# Minibinder substitutions against a ubiquinone biosynthesis protein

The target was a ubiquinone biosynthesis protein from Kordiimonadaceae, or possibly one domain of it.

Target sequence: MATSSAPTLTVVNSESYTPPKMDFKGAWQALKALMADKEDTSQVFKIMGCLTGKSLWKKYLQFSNTEVGNRVLAENIDLLDTLADRHALSQLPEGSLGRVYLDFMKRENISAEGLAEASDGRYEQLTHAGLKRYAVRSRDMHDLWHVVSGFGRDGLGEICVVAFSYPQSGSHGFGAIALMGLVNLTREYPKRGIWKAVWQAYRMGKKAAWLPGQDWEHLLTLPYEEVRKQLKLSDPTYYAALTDIIAETRPEAIAAKNEALQAA

Starting binder: DDDEGFRRFLLLFFLLLSSDTGEDAFFEVMIFYFLFINDFDDDDDDPDDDDDDDDRERRMEEAMRRMAEFLRKVKEERRRR

Computed backbone of the complex, before any changes:
């Protein structure tokens, strides 16, 4: 039953899936457009899409060969059902990953179903059912990766989680975006060792267990620190030390700065 | 192949991104770029055989400092013209 289309294509109703080739020309054009208008964040998604290539299909195949992956695919398990169930999460033990995740989502004023709704259109074109399940599951666990890695939603933390995600996803889009973010932030904060934080994040992701293949529904019930140990996650010490950059690159700090400049 | 194509793309991508950075910022991102591109080939290696990360990082950092100094001199020569 593994049939159907690539992420960068029109809908293809077929019994097989042919992953797209990387589109370096498209990625280059998107980069130039982004440098001409840095607020056009749609170009970031285009760079990511152009550089995905075969990686999504390869990681889906890897997922399908795991015990967890086989179960998720066979039973069509939807991680979102678990992550959106705030009542069930709130009943988990204090200190569990699920409670830490719930607190993170509340503190950041975000929701799993909100992310799903905002991104649903990107996955409608995936007609291969198994590939779609994998891609959607990977999307839904994104904020779990923030929680377990320790990288926040500040600008530096977002760059670090992208670098951390690169070896996990195999998508060269993550590598390119991480490099772009590093260059931009280092331009603003030279001589602060930001490159060390980003490099550490990348190495953490490379040495960690393969996160997409994990039984996240079960891990949510375990103590947070036990999950970090099971996943072989080291501590983001260079990132954590840059407390001023973390604070200054939080979305609310950026918004306050922009409002103050307009008032002046 | 895709990995080799991406390696070539990433060089041009890096050069464009870094074209308007100051020397200190350029040096730092250059260090990351060279660490990153060299680690890129380790996908074929055993993930656990890299016990000497600190020593590899030190050697690479020193080589990158020398290259950055050379590139700085080239930039200065171009500004004089």
């Amino acid at each position: 039953m593994a049939t159907s289309s690539a992420p960068t294509l029109t809908v293809v109703n077929s019994e097989s899936y042919t992953p797209p080739k990387m589109d370096f020309k498209g990625a280059w054009q998107a980069l130039k457009a982004l440098m001409a208008d840095k607020e056009d964040t749609s170009q970031v998604f285009k760079i990511m899409g152009c550089l995905t290539g075969k990686s999504l299909w390869k990681k889906y195949l890897q997922f399908s060969n795991t015990e967890v992956g086989n179960r998720v695919l066979a039973e069509n398990i939807d991680l979102l059902d678990t992550l959106a169930d705030r009542h069930a999460l709130s009943q988990l033990p204090e200190g569990s990953l699920g409670r830490v995740y719930l607190d993170f989502m509340k503190r950041e004023n975000i929701s799993a179903e909100g992310l799903a709704e905002a991104s649903d259109g990107r996955y409608e074109q995936l007609t291969h059912a198994g590939l779609k399940r994998y891609a959607v599951r990977s999307r839904d666990m994104h904020d779990l990766w923030h929680v377990v890695s320790g990288f926040g939603r500040d600008g530096l933390g977002e760059i670090c989680v992208v670098a951390f995600s690169y070896p996990q996803s195999g998508s060269h889009g993550f590598g390119a975006i991480a490099l772009m973010g590093l260059v931009n932030l280092t331009r603003e904060y030279p001589k602060r060792g930001i490159w060390k934080a980003v490099w550490q994040a990348y190495r953490m992701g490379k040495k960690a267990a393969w996160l997409p293949g994990q039984d996240w529904e079960h891990l949510l019930t375990l103590p947070y620190e036990e999950v970090r140990k099971q996943l072989k996650l080291s501590d983001p010490t260079y990132y954590a030390a840059l407390t001023d950059i973390i604070a200054e690159t939080r979305p609310e700090a950026i918004a306050a700065k922009n409002e103050a400049l307009q008032a002046a | 192949d895709d990995d080799e194509g991406f390696r070539r793309f990433l060089l041009l991508f890096f050069l464009l991104l870094s074209s308007d950075t100051g020397e200190d910022a350029f040096f730092e991102v250059m260090i990351f770029y060279f660490l990153f591109i060299n680690d890129f080939d380790d996908d074929d290696d055993d993930p656990d055989d890299d016990d000497d990360d600190d020593d590899r990082e030190r050697r690479m950092e020193e080589a990158m400092r020398r290259m950055a100094e050379f590139l700085r001199k080239v930039k200065e020569e171009r500004r004089r013209r």

All structures and effects were predicted by computation, not measured by experiment.

## 1. L17M

For the L17M mutant, the predicted outcome was a loss of affinity. In the binder's first helix, L17 had packed against target L31, L179, M180 and V183. Methionine kept V183 and the backbone hydrogen bond to target R187, and reached target M35, but lost the other three partners. Branched leucine probably filled this hydrophobic patch better than a slender, flexible chain. A salt bridge also appeared between binder D48 and target K232, but the starting sequence remained the working design.

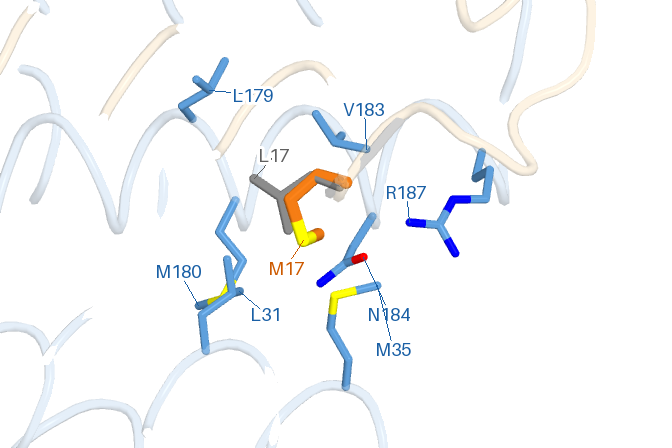
L17M near target L31, M35, L179, M180, V183 and R187, with the old side chain gray, the new one orange and target residues blue. Here and below, any dashes link polar atoms that lie close in one sampled model; the discussion ignores those that don't recur across predictions.

## 2. F13L

Compared with the working design, F13L was predicted to preserve affinity. Leucine at this first-helix position retained the phenylalanine's contacts with target L31, A176 and M180 and added L179, suggesting that an aromatic ring was unnecessary. Nearby, binder F14 lost target L179 and binder L17 traded target L31 for M35. Binder T21 gained packing against target R187, while binder D20 lost its salt bridge to it. The substitution was not kept.

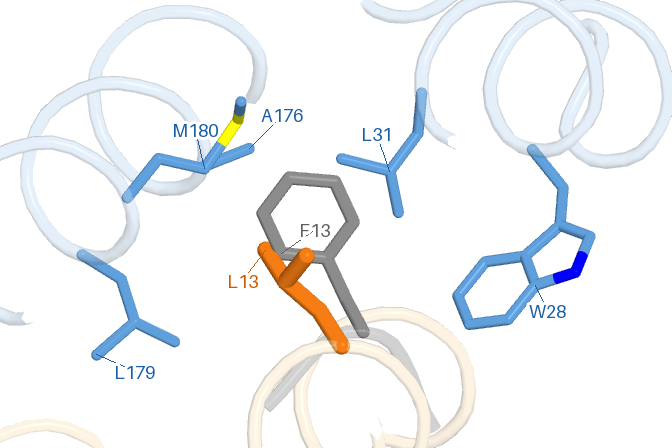
F13L beside target L31, A176, L179 and M180.

## 3. L12P

The computed verdict on L12P was a severely impaired binder. L12 had rested against target W28, but the mutant could not be placed reliably on the target. Proline lacks a backbone amide hydrogen and tends to kink helices, so it probably disrupted the first helix. It was discarded.

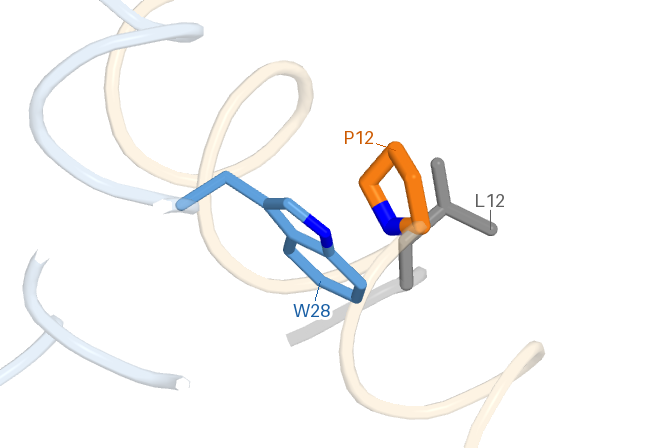
L12P beside target W28, with the mutant overlaid on the working design's pose.

## 4. F9L, F36M, F40L

With F9L, F36M and F40L together, modelled binding held steady. In the first helix, L9 kept target F24, W28 and L51 and exchanged A27 for L31. In the second, M36 kept target Y166 but lost Y202, and L40 shifted from target H172 to Y166. Elsewhere, binder T21 gained a hydrogen bond to target R187 and binder F6 lost target F24. Nonaromatic hydrophobic residues seemed adequate as a set, although individual gains and losses could have cancelled. The working design was unchanged.

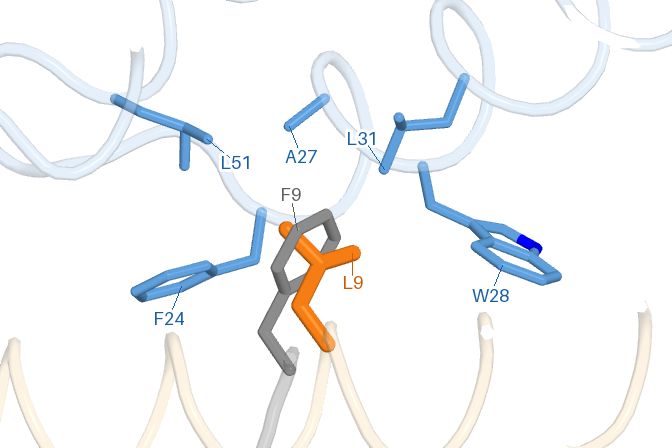
F9L among target F24, A27, W28, L31 and L51.

## 5. F6T, I31M, L35F

Benchmarked against the working design, the mutant carrying F6T, I31M and L35F ranked far lower for predicted binding. Binder F6, in the first helix, had packed against target F24 and H172. In the second helix, I31 had touched target W195, and L35 both W195 and W199. No dependable pose emerged. Replacing a large ring with small, polar threonine was a plausible cause, but the three substitutions could not be separated, and none was retained.

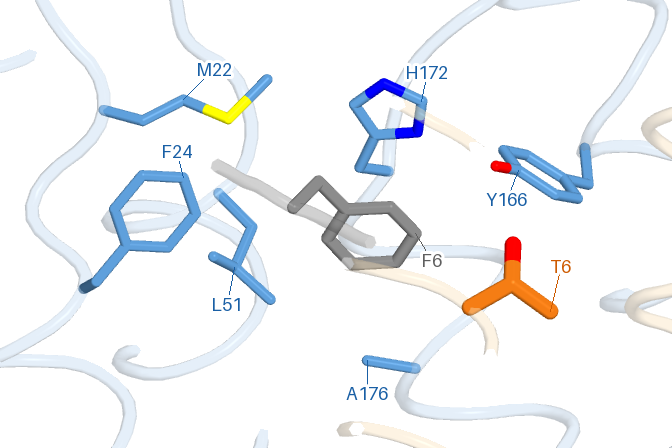
F6T near target F24 and H172, with the mutant overlaid on the working design's pose.

## 6. L10P

The predicted outcome for L10P was a large loss of affinity. L10 had packed against target L179 from within the first helix, and the mutant's position on the target was uncertain. Proline may have both spoiled that fit and bent the helix. Leucine stayed.

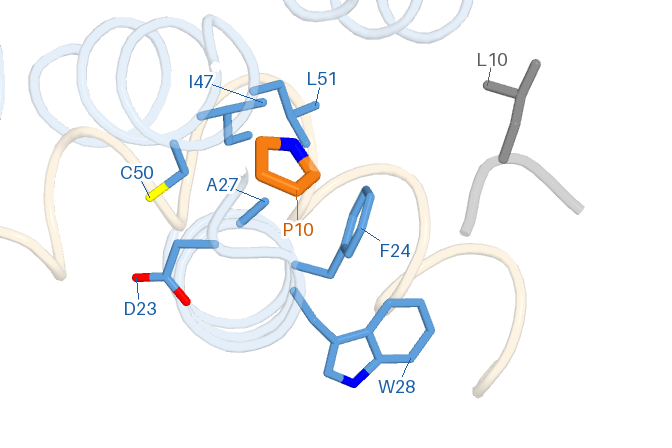
L10P with target F24, A27, W28 and L51, the mutant overlaid on the working design's pose.

## 7. L10G

Relative to the working design, L10G was predicted to reduce affinity sharply. Again no trustworthy pose was found. Glycine left no side chain to meet target L179 and, like proline, is poor at sustaining helices, so lost packing and a weakened helix were both possible explanations. The mutant was dropped.

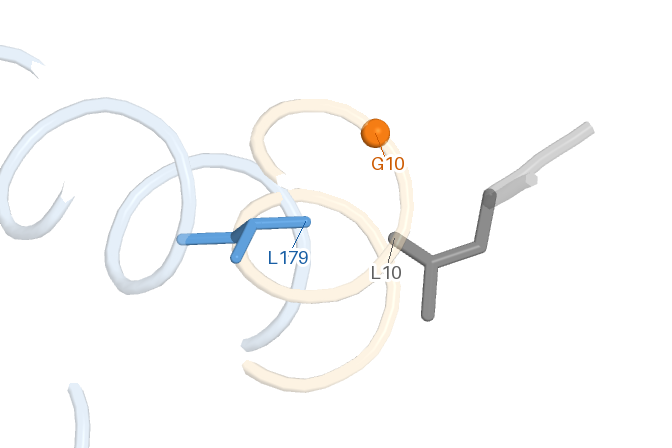
L10G near target L179, with the mutant overlaid on the working design's pose.

## 8. V29A

The verdict on V29A was an impaired binder in the model. In the second helix, V29 had packed against target L182, V183 and T186. Alanine only grazed the first two and lost T186, while binder F14 picked up target V183. Because alanine suits helices well, the missing hydrophobic bulk was the likelier explanation. Valine was retained.

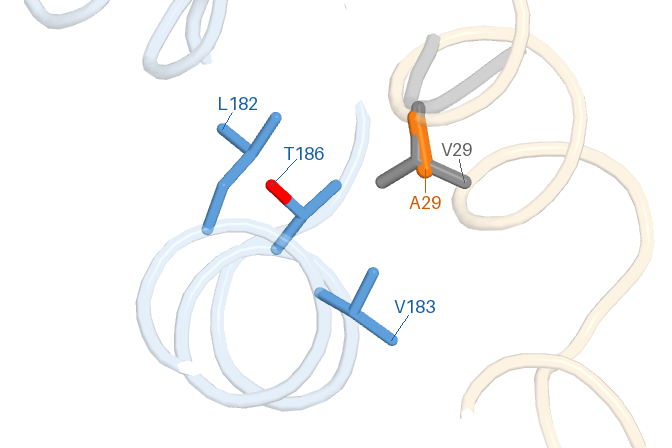
V29A facing target L182, V183 and T186.

## 9. A25F, D39Q, D43E

With A25F, D39Q and D43E combined, computed binding deteriorated greatly. In the second helix, A25 had sat against target T186. D39 had formed salt bridges with target R203 and K206, hydrogen-bonded to Y202 and packed against W199. Binder D43, in a loop, had no consistent partner.

The mutant gave no reliable complex to inspect. Neutral glutamine could not have kept the salt bridges, and phenylalanine may have crowded the space alanine occupied, but neither effect was isolated. All three substitutions were set aside.

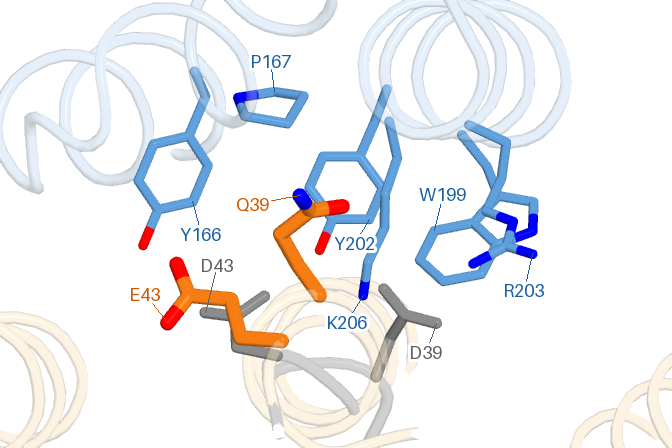
D39Q and D43E near target W199, Y202, R203 and K206, with the mutant overlaid on the working design's pose.

## 10. D24E

Benchmarked against the working design, D24E ranked higher for predicted binding. Both acids at this second-helix position packed against K191, in a target loop, and formed a salt bridge with it. Elsewhere, binder F36 gained target G175 and binder D39 lost its packing against target K206. These contacts did not clearly explain the gain, though glutamate's longer reach and greater helix preference may have helped. The mutant became the working design.

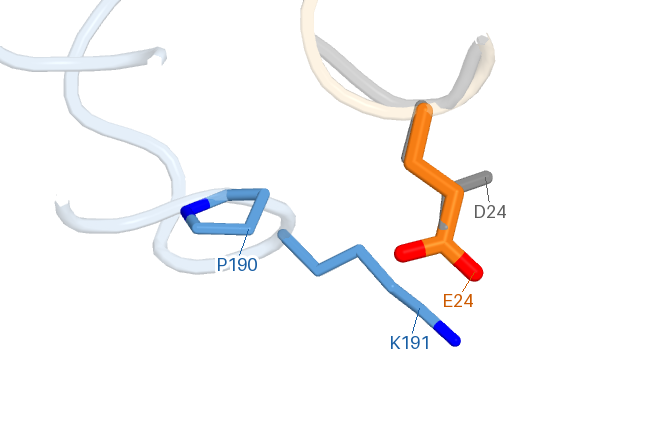
D24E beside target P190 and K191.

## 11. L35K

For L35K, the predicted outcome was a gain of affinity. Like leucine, lysine packed against target W195 and W199 from the second helix. Its hydrocarbon stem can lie along a tryptophan while the charged tip stays in water or interacts with the ring face, which may have suited this site. Binder D39 regained its packing against target K206, while binder D42 lost a backbone hydrogen bond to that residue. With the same partners at position 35, the cause remained uncertain. L35K joined D24E in the working design.

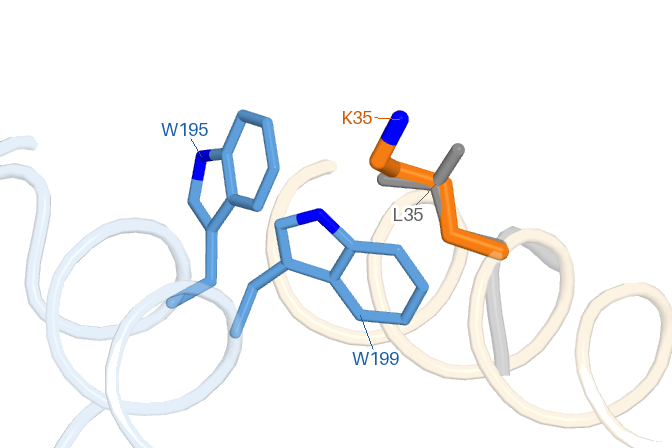
L35K against target W195 and W199.

## 12. L10F

Compared with the working design, L10F was predicted to weaken binding drastically. The leucine's contact with target L179 gave way to an unresolved pose. Phenylalanine is hydrophobic and compatible with helices, so helix breaking could not account for every failure here. Proline, glycine and phenylalanine together suggested that the site depended on leucine's size and shape. The substitution was rejected.

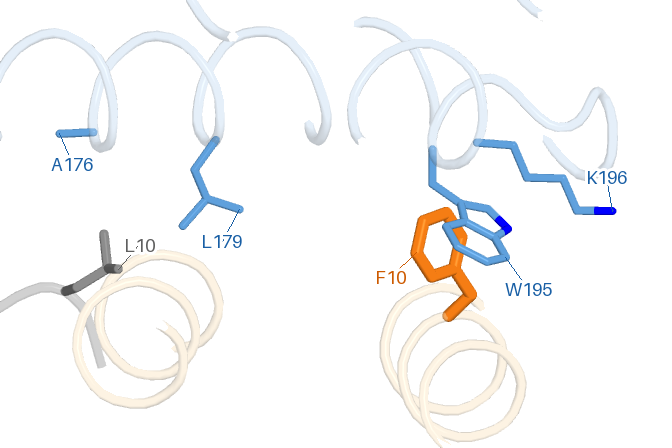
L10F with target A176 and L179, the mutant overlaid on the working design's pose.

## 13. L12K, F13L, T21L

The computed verdict on L12K, F13L and T21L together was an improved binder. K12 kept the leucine's contact with target W28, placing another lysine against a tryptophan. L13 again added target L179 to L31, A176 and M180. In the loop between the first two helices, T21 had only brushed target V183 and R187, whereas L21 packed against both, plausibly extending the hydrophobic interface.

Binder F6 also gained target G175 and A176, and binder L17 gained M35, while binder F14, L16 and V29 lost target L179, L31 and L182, respectively. No single substitution could be credited, and all three entered the working design.

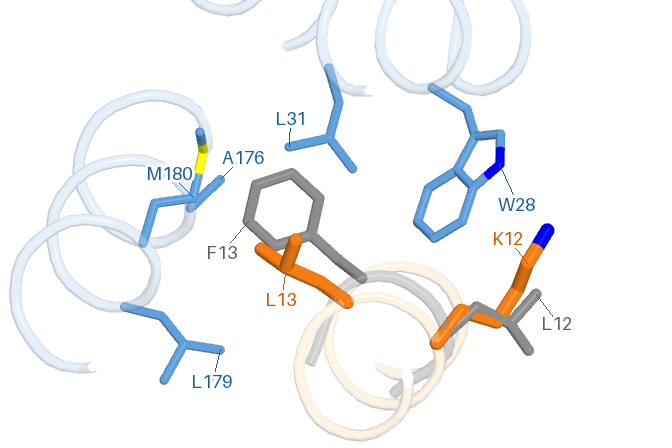
F13L and L12K near target W28, L31, A176, L179 and M180.

## 14. D2E

With D2E, modelled binding stayed level with the working design. At the start of the first helix, D2 had touched target M22. The longer glutamate also reached target G53 and K54 and hydrogen-bonded to the K54 backbone. These additions brought no evident benefit, perhaps because they lay at the interface's edge, where water competes for polar groups. D2 was kept.

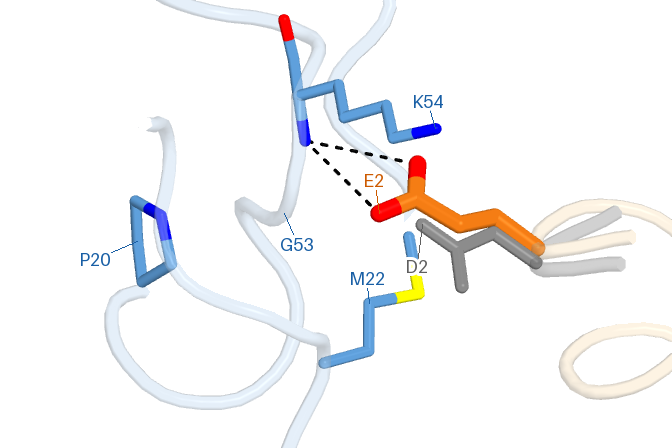
D2E near target M22, G53 and K54.

## 15. L13F

Benchmarked against the working design, L13F ranked about equally for predicted binding. The restored phenylalanine kept target L31, A176 and M180 and exchanged L179 for I47. Binder F14 and L16 recovered packing, while binder F6 and L17 gave up their recent gains. Position 13 thus accepted either residue in two backgrounds, suggesting that the gain in mutant 13 came from L12K, T21L or both. Leucine remained.

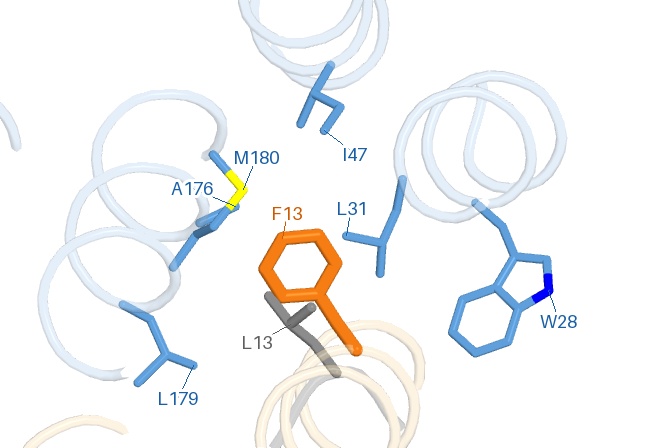
L13F among target L31, I47, A176, L179 and M180.

## The resulting design

The best design was mutant 13, which carried L12K, F13L, T21L, D24E and L35K. Its predicted binding was far better than that of the start, and its interface was modelled with confidence.

Final binder: DDDEGFRRFLLKLFLLLSSDLGEEAFFEVMIFYFKFINDFDDDDDDPDDDDDDDDRERRMEEAMRRMAEFLRKVKEERRRR

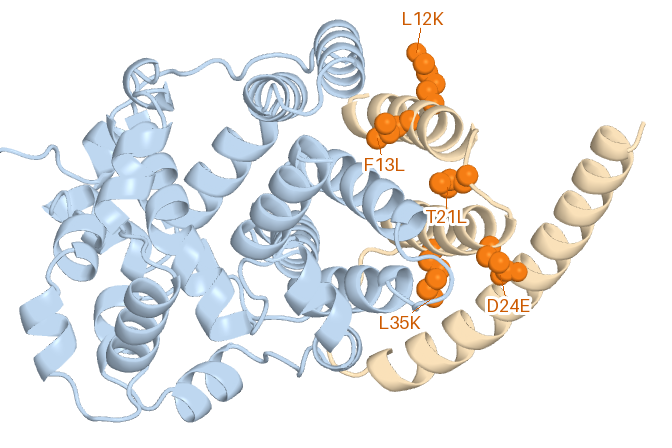
The final complex, with the target pale blue, the binder pale orange and side chains that differ from the start as orange spheres.

## What the predictions favored

The predictions favored two helices presenting well-fitted hydrophobic side chains. The first covered target F24, W28, L31, M35 and the stretch from A176 to V183, using binder positions 6, 9, 10, 13, 16 and 17. Leucine was preferred over every replacement tried at 10 and over methionine at 17, while 13 accepted leucine or phenylalanine. In the second helix, position 29 needed more bulk than alanine against target V183 and T186. Binder F32, never varied, packed against target L179, L182, V198 and W199. Positions 9, 36 and 40 tolerated nonaromatic hydrophobic residues when changed together.

Around this core, the models favored lysine at 35 against target W195 and W199, and glutamate at 24 beside target K191, although the final model showed packing there without the salt bridge. K12 against target W28 and L21 against target V183 and R187 were supported only in combination. Binder D20 and D39 supplied acidic partners for target R187 and for R203 and K206, respectively, though neither was tested alone.

The predictions argued against proline within the first helix, glycine or phenylalanine at 10, and the combined substitutions at 6, 31 and 35 or at 25, 39 and 43. Extra peripheral contacts, as at position 2, offered no predicted advantage.